# Nanobody changes at a helical surface of a DUF6974 protein

The nanobody covers a surface formed mainly by two helical stretches of a DUF6974 domain-containing protein from Alphaproteobacteria. Alanines and larger aliphatic side chains provide nonpolar patches there, among several acidic residues and an arginine.

Target sequence: MENHMKRQDEIFTPDVQAAFGEAGLLRRVVTQIWNREGLFQNGIIFEYADGDAFIACQDLLKRHYIPKIEMYKTKVVGSRGVIVHEIKREDYE

Starting nanobody: QVQLQESGGGLVQAGGSLRLSCAASGTIDFIVRMGWYRQAPGKEREFVAAIFSTGSTKYADSVKGRFTISRDNAKNTVYLQMNSLKPEDTAVYYCAVSTLSDEGGKFRRYWGQGTQVTVSS

Backbone model:
């Protein structure tokens, strides 16, 4: 949704993005999640360099993301995981 | 505004130890990263060590196992304990602090003036 993307841009200004990068955030992907029940959910994927980067970015999330996203009175659910195997297009040669 | 005061440099024999300190003062919002860089004559500035708000640390490969970065939150001070010093560690060591302001969300990086470390054989 355009409002979700606008909200993300308002939260992740160039300065905020620089701070997350300094702490080890590698990639941020803004998504729209399509559920079978016809509900659209707003999503965001954070990819970190390693577990230390994940921990360092949690302070930034608590300080500069969560309070701002709570202003929109949305319910937030999160999950975390480790990439154990990655296969890219260039691997199929 | 953050001001950085470095200390602890000097001349030391190979195999010796030094402890660098960097005290941060002024208006301190959220510190993203505190760290040390070094620059030898004729070379580019290189990363040495960093410590994050969470206490997590990172080191350049050339100093792992010999250098330890730590912080004292009560004094707003970061330390670099340098053990088993080698002539190759000779450089000007710079303290660096990165912040993100609470108001306005402004990212800033501050540098100290540098402290000389000289390791003789």
């Amino acid at each position: 949704m355009e409002n979700h993307m606008k909200r993300q841009d308002e939260i992740f200004t160039p300065d905020v993005q620089a701070a997350f990068g300094e702490a080890g955030l590698l990639r941020r992907v803004v998504t729209q999640i399509w559920n079978r029940e016809g509900l659209f959910q707003n999503g965001i994927i954070f990819e970190y360099a390693d577990g230390d980067a994940f921990i360092a970015c949690q302070d930034l999330l608590k300080r500069h993301y969560i309070p701002k996203i709570e202003m929109y009175k949305t319910k937030v659910v999160g999950s975390r995981g480790v990439i154990v195997h990655e296969i890219k297009r260039e691997d199929y040669e | 505004q953050v001001q950085l005061q470095e200390s602890g440099g000097g001349l030391v024999q190979a195999g010796g130890s030094l402890r660098l300190s960097c005290a941060a003062s002024g208006t301190i919002d959220f510190i993203v990263r505190m760290g040390w860089y070094r620059q030898a004559p004729g070379k580019e500035r290189e990363f040495v060590a960093a410590i994050f708000s969470t206490g997590s640390t990172k080191y350049a490969d050339s100093v792992k196992g010999r250098f330890t970065i730590s912080r004292d939150n009560a004094k707003n001070t970061v330390y670099l304990q340098m053990n088993s010093l080698k002539p190759e560690d000779t450089a000007v060591y710079y303290c660096a602090v990165s912040t993100l302001s609470d108001e306005g969300g402004k990212f800033r990086r501050y540098w100290g003036q540098g402290t000389q470390v000289t390791v003789s054989s």

All structures and effects on binding described here are computed rather than measured. Numbering is sequential along each chain, not by an antibody scheme. Each design modifies the baseline, the best design so far, and residues belong to the nanobody unless assigned to the target.

## S56->V

S56->V in CDR2 is predicted to boost binding. Serine only grazes target D52 and I55, whereas valine packs against both and against target A56, probably because its branched nonpolar side chain covers this patch more fully. T54 gains a hydrogen bond to the backbone of target I55, while V32 and S98 lose some packing. V56 joins the baseline.

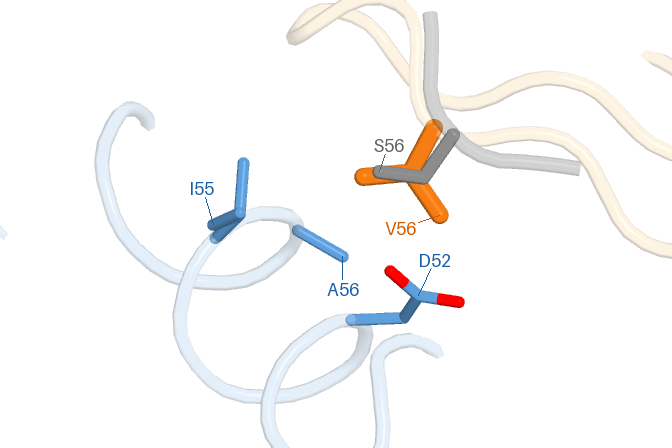
S56->V beside target D52, I55 and A56, with the old side chain gray, the new one orange and target residues blue. Throughout, dashed lines are the polar contacts of just the one model drawn; a bond that most other predictions lack is treated as absent in the text.

## R109->Y

R109->Y in CDR3 leaves predicted binding about the same. Arginine forms a salt bridge with target E22, which tyrosine scarcely reaches. The bridge appears dispensable, perhaps because R33 also pairs with that glutamate. The baseline keeps R109.

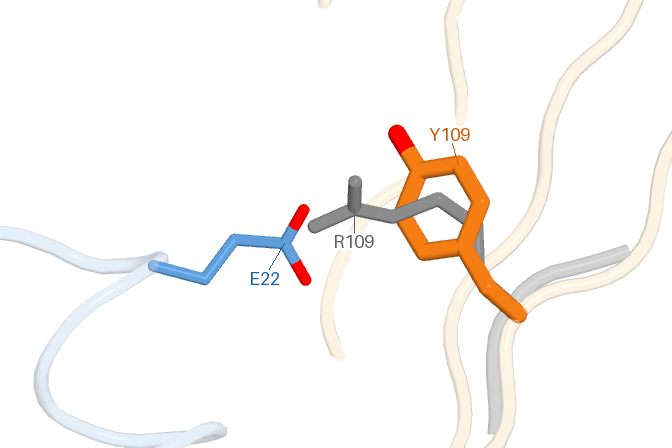
R109->Y beside target E22.

## F30->L and S53->D

Combining F30->L in CDR1 with S53->D in CDR2 gives a far poorer predicted binder. Leucine retains packing against target L60 and R63 but loses target D59. At position 53, a hydrogen bond to that same aspartate gives way to a nearby negative charge, and T54 loses its backbone hydrogen bond. Repulsion is a plausible cause, although the two changes are not separated. Neither is kept.

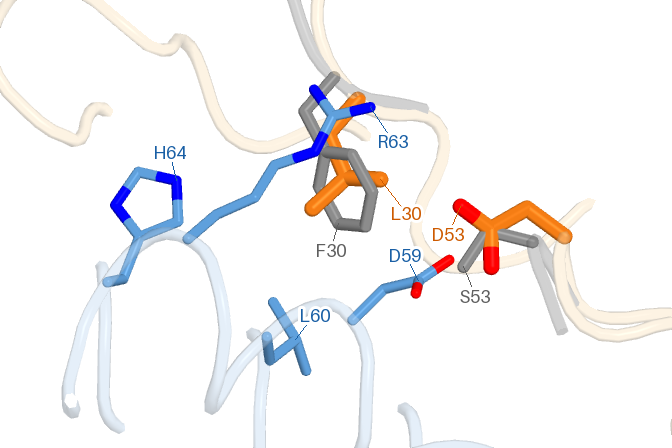
F30->L and S53->D with target D59, L60, R63 and H64.

## R33->H and F107->Y

With R33->H in CDR1 and F107->Y in CDR3, the modelled interface improves. Histidine replaces a salt bridge to target E22 with a hydrogen bond. Tyrosine adds another hydrogen bond to that glutamate, while preserving the backbone bond to target D15 and the packing against target D15, A18 and A19. S98 loses its hydrogen bond and L100 some packing. A hydroxyl-bearing ring seems well suited to alanines bordering a carboxylate, but this design alone cannot apportion the gain. Both changes carry forward.

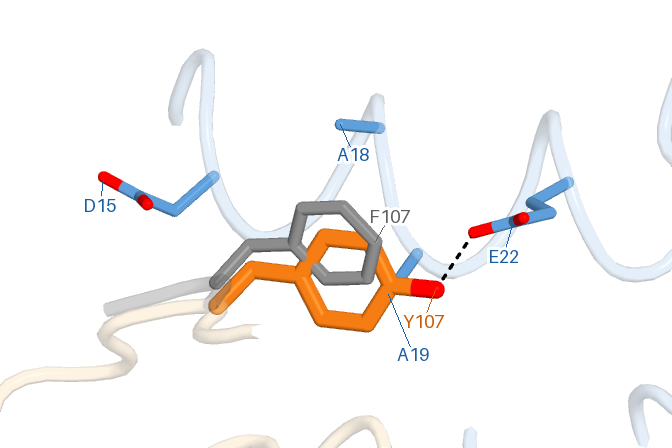
F107->Y against target D15, A18, A19 and E22.

## V32->F, K58->R and G104->T

The design carrying V32->F, K58->R and G104->T is predicted to bind better. In CDR1, valine packs only against target L60, whereas phenylalanine also reaches target A19 and E22, spanning both helices. In CDR2, a lysine with little contact becomes an arginine that forms a salt bridge with target D50. Position 104 in CDR3 makes no consistent contact in either form, and S98 recovers its hydrogen bond to target E22. The larger ring, the new charge pair or both could explain the gain. All three changes enter the baseline.

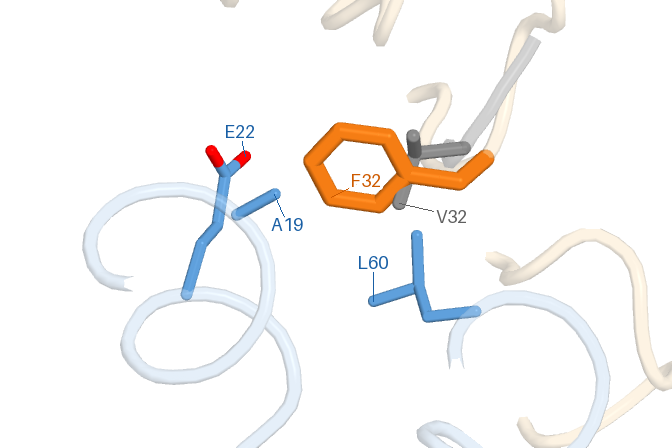
V32->F among target A19, E22 and L60.

## L100->P and D102->Y

The modelled interface deteriorates sharply with L100->P and D102->Y in CDR3. Leucine lies against target V16, A19, L60 and H64, while proline merely brushes target R63. Tyrosine loses the aspartate's salt bridge to target R63 and hydrogen bond to target H64. The loop thus gives up both nonpolar and polar anchors, and proline may also restrict its backbone. New contacts elsewhere do not compensate, and the baseline stands.

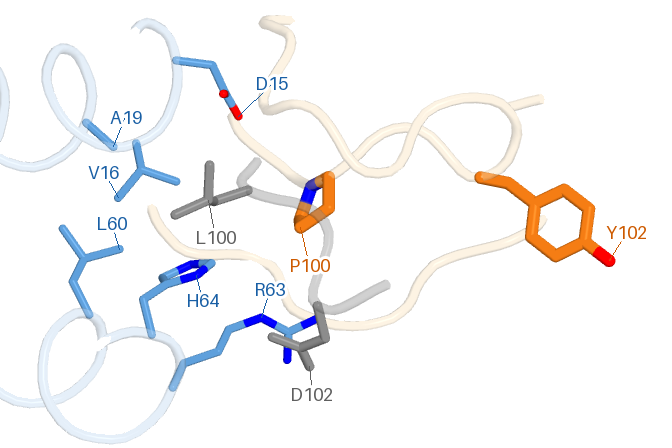
L100->P and D102->Y near target V16, A19, L60, R63 and H64.

## S101->L

S101->L in CDR3 is predicted to diminish binding. Both side chains only skim target H64, but neighboring D102 loses its hydrogen bond to that histidine. The bulkier leucine may disturb the loop without adding useful packing. Serine stays.

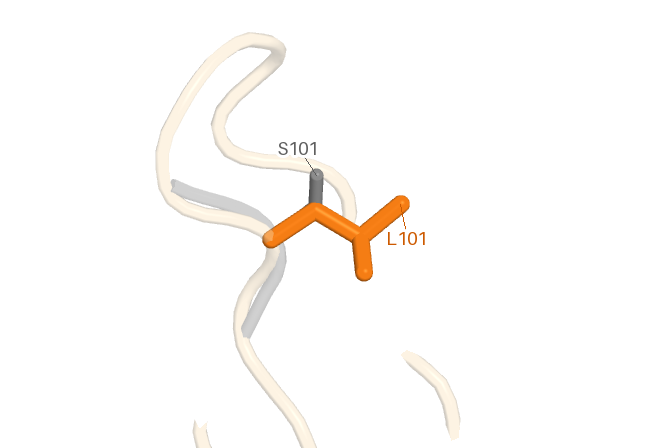
S101->L, with no target residue near enough to be drawn.

## F52->Y, E103->T and K106->R

Together, F52->Y, E103->T and K106->R make little difference to predicted binding. In CDR2, tyrosine keeps the ring's contacts with target A23 and A56 and trades packing against target E22 for a hydrogen bond to its backbone. In CDR3, position 103 has no lasting contact, and arginine preserves the lysine's salt bridge to target D15. The contacting chemistry is largely conserved, and none of the changes is adopted.

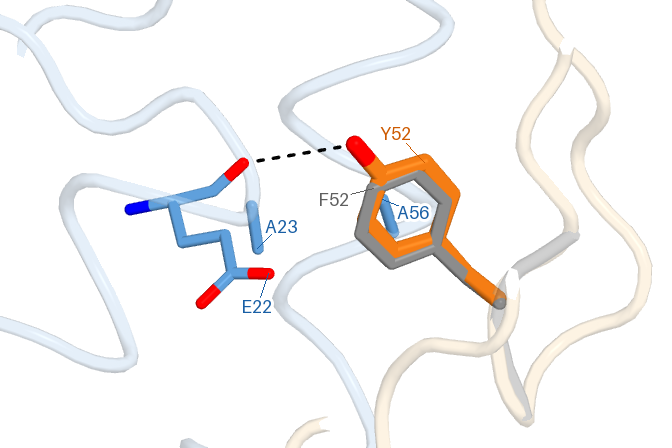
F52->Y beside target E22, A23 and A56.

## T54->S, L100->D and K106->R

The design with T54->S, L100->D and K106->R is predicted to bind much worse. Serine, lacking threonine's methyl group, loses the packing against target I55, A56 and D59 along with the backbone hydrogen bond. Aspartate abandons the leucine's nonpolar contacts for polar bonds to target R63 and H64, and R106 does not pair with target D15. The nanobody shifts, with F32 moving from target A19 and E22 toward target D59 and R63. A charge at the nonpolar site of L100 may drive this rearrangement. The changes are discarded.

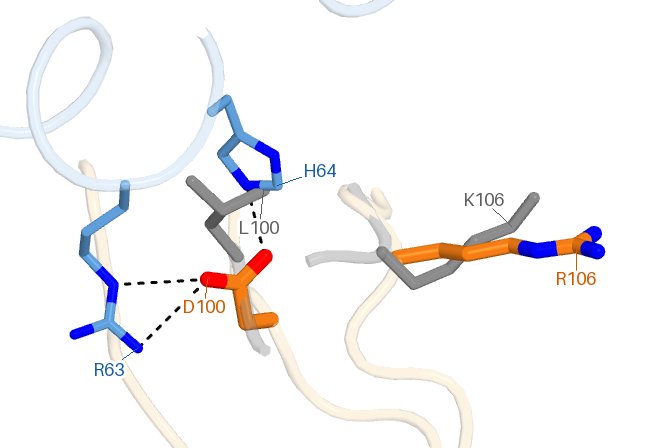
L100->D and K106->R near target R63 and H64, with the old binder superimposed on the new pose.

## I28->L, H33->R and K106->R

Predicted binding holds level with I28->L, H33->R and K106->R. Position 28 in CDR1 has no stable contact before or after. R33 restores the salt bridge to target E22, while R106 loses the one to target D15. These effects may offset each other or simply be small. The baseline is unchanged.

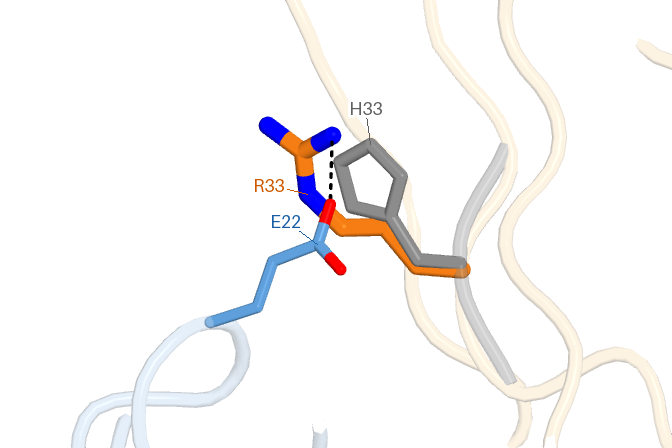
H33->R beside target E22.

## H33->R, F52->Y and E103->T

H33->R, F52->Y and E103->T yield a comparable predicted binder. R33 pairs with the carboxylate of target E22, Y52 bonds to its backbone, and Y107 gains packing against it. Position 103 still lacks a steady partner. The glutamate may already be well served in the baseline, which is retained.

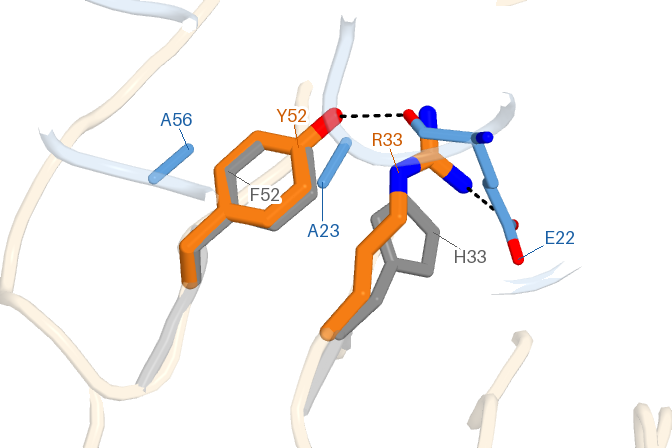
F52->Y and H33->R with target E22, A23 and A56.

## F52->Y and K106->R

With F52->Y and K106->R, the modelled interface neither improves nor deteriorates appreciably. Tyrosine again bonds to the backbone of target E22, while arginine makes only glancing contact with target D15. The lysine's salt bridge therefore seems nonessential. Neither change carries forward.

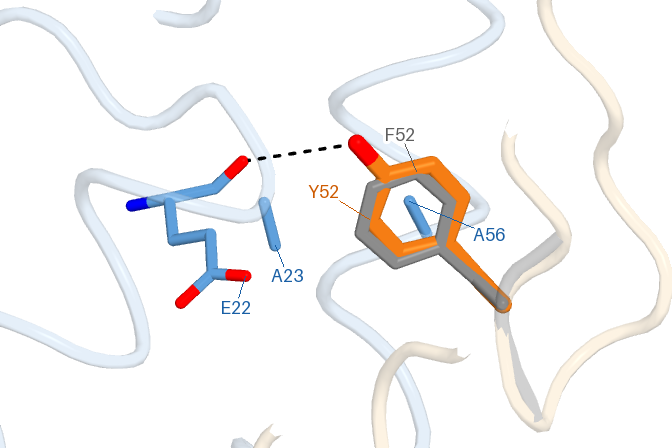
F52->Y near target E22, A23 and A56.

## S53->R, G105->F and Y107->A

S53->R, G105->F and Y107->A are predicted to diminish binding greatly. The nanobody cannot be placed reliably, so its new contacts are unknown. In the baseline, S53 bonds to target D59, and G105 in CDR3 lies close to target T13, D15, V16 and H64. Large side chains may crowd these sites, while alanine removes the ring that covers target A18 and A19. All three changes are dropped.

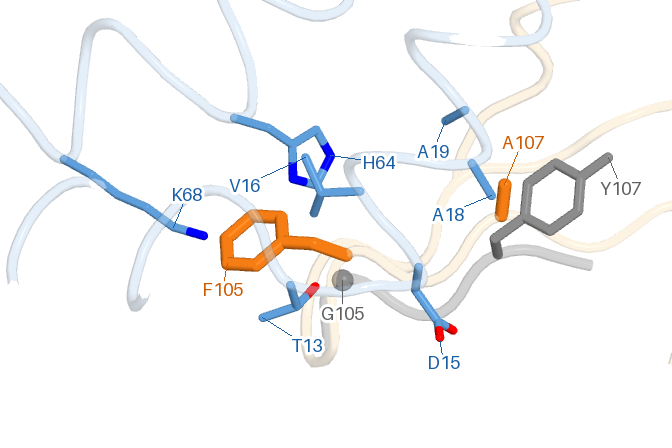
G105->F and Y107->A overlaid on the baseline pose, near target T13, D15, V16, A18, A19 and H64.

## F52->Y

On its own, F52->Y is predicted to bind about as well as the baseline. Either ring rests against target A23 and A56, and exchanging packing against target E22 for a backbone hydrogen bond brings no evident net benefit. F52 remains.

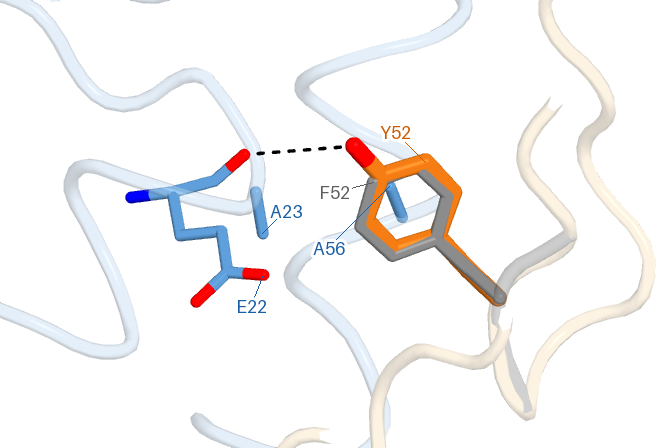
F52->Y with target E22, A23 and A56.

## V56->D and Y107->K

A much poorer predicted binder results from V56->D and Y107->K. No dependable pose emerges, leaving only the old contacts as a guide. Aspartate would replace valine's nonpolar packing with a negative charge near target D52. Lysine could complement the nearby acids, but probably cannot match a flat ring over target A18 and A19. The baseline stands.

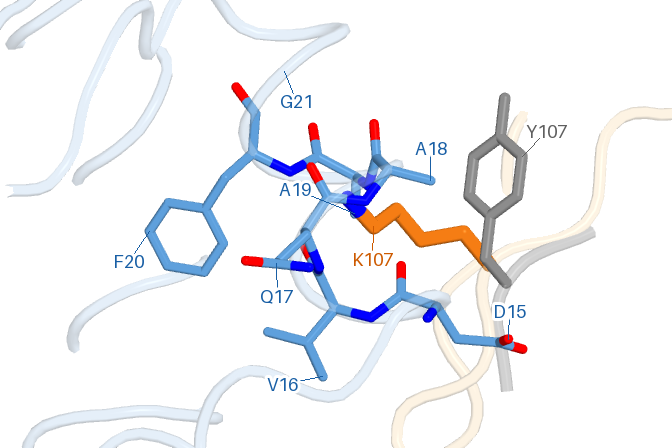
Y107->K overlaid on the baseline pose, beside target D15 through G21.

## F30->Q, S53->R and S101->Y

With F30->Q, S53->R and S101->Y, the nanobody is predicted to bind far worse. Its placement is too uncertain to assign contacts. Glutamine removes the ring that lies against target D59, L60 and R63, and both serines give way to bulky residues. Arginine's charge should suit target D59, but the site may lack room for it. None of these changes is retained.

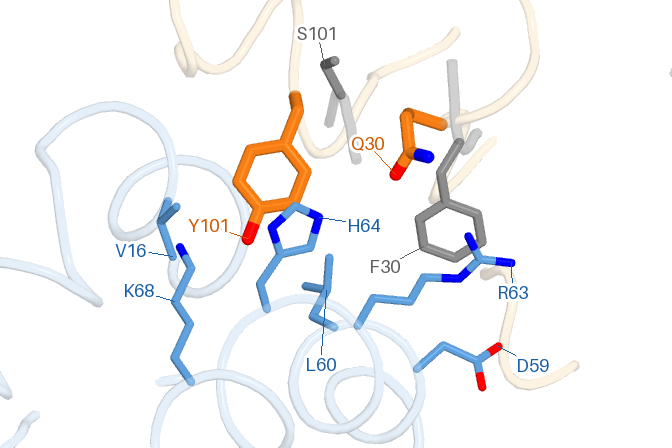
F30->Q and S101->Y overlaid on the baseline pose, near target D59, L60, R63 and H64.

## H33->R and F52->Y

Pairing H33->R with F52->Y leaves predicted binding essentially unaltered. The salt bridge and backbone hydrogen bond to target E22 reappear, and the baseline is kept. Since F52->Y alone is also neutral, histidine and arginine seem interchangeable here, which points to F107->Y as the likelier source of the earlier joint gain.

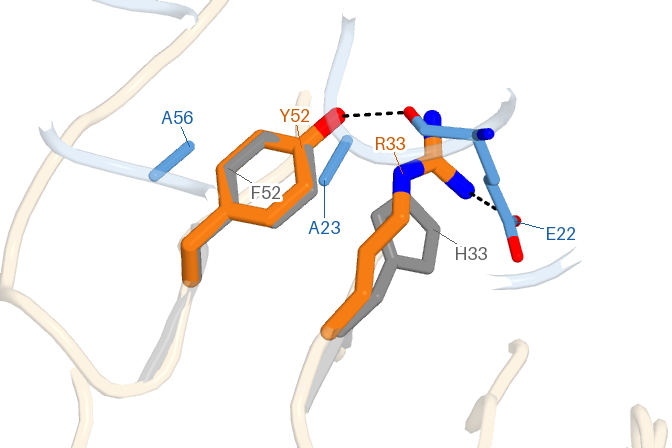
H33->R and F52->Y around target E22, A23 and A56.

## H33->W, F52->I and G105->N

H33->W, F52->I and G105->N make a far poorer predicted binder. Without a reliable pose, the cause stays uncertain. Tryptophan may be too large to reproduce histidine's bond to target E22, isoleucine removes the ring over target A23 and A56, and asparagine adds bulk where glycine approaches the target. The changes are set aside.

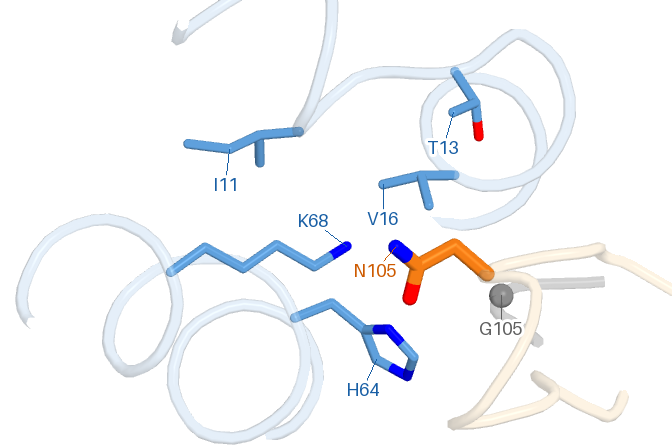
G105->N overlaid on the baseline pose, near target I11, T13, V16, H64 and K68.

## The resulting design and what the predictions favor

The best design carries V32->F, R33->H, S56->V, K58->R, G104->T and F107->Y. It is a far better predicted binder than the starting nanobody, with moderate confidence in its modelled interface.

Final nanobody: QVQLQESGGGLVQAGGSLRLSCAASGTIDFIFHMGWYRQAPGKEREFVAAIFSTGVTRYADSVKGRFTISRDNAKNTVYLQMNSLKPEDTAVYYCAVSTLSDETGKYRRYWGQGTQVTVSS

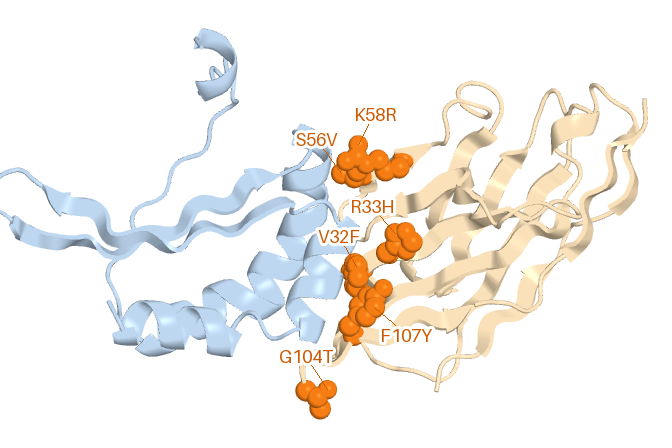
The final complex, with the target pale blue, the nanobody pale orange and side chains that differ from the start as orange spheres.

The predictions favor nonpolar coverage of both target helices, with aromatic rings at nanobody positions 30, 32, 52 and 107, leucine at 100, valine at 56 and threonine at 54. Polar partners surround this packing: Y107 and histidine or arginine at 33 for target E22, S53 for target D59, R58 for target D50, and D102 for target R63 and H64. The salt bridges from positions 106 and 109 appear less important.

The predictions disfavor acidic side chains facing target D52 or D59, proline or aspartate at 100, loss of the aromatic rings, and added bulk at 53, 101 or 105. Most of these warnings rest on combined changes, with only S101->L tested alone.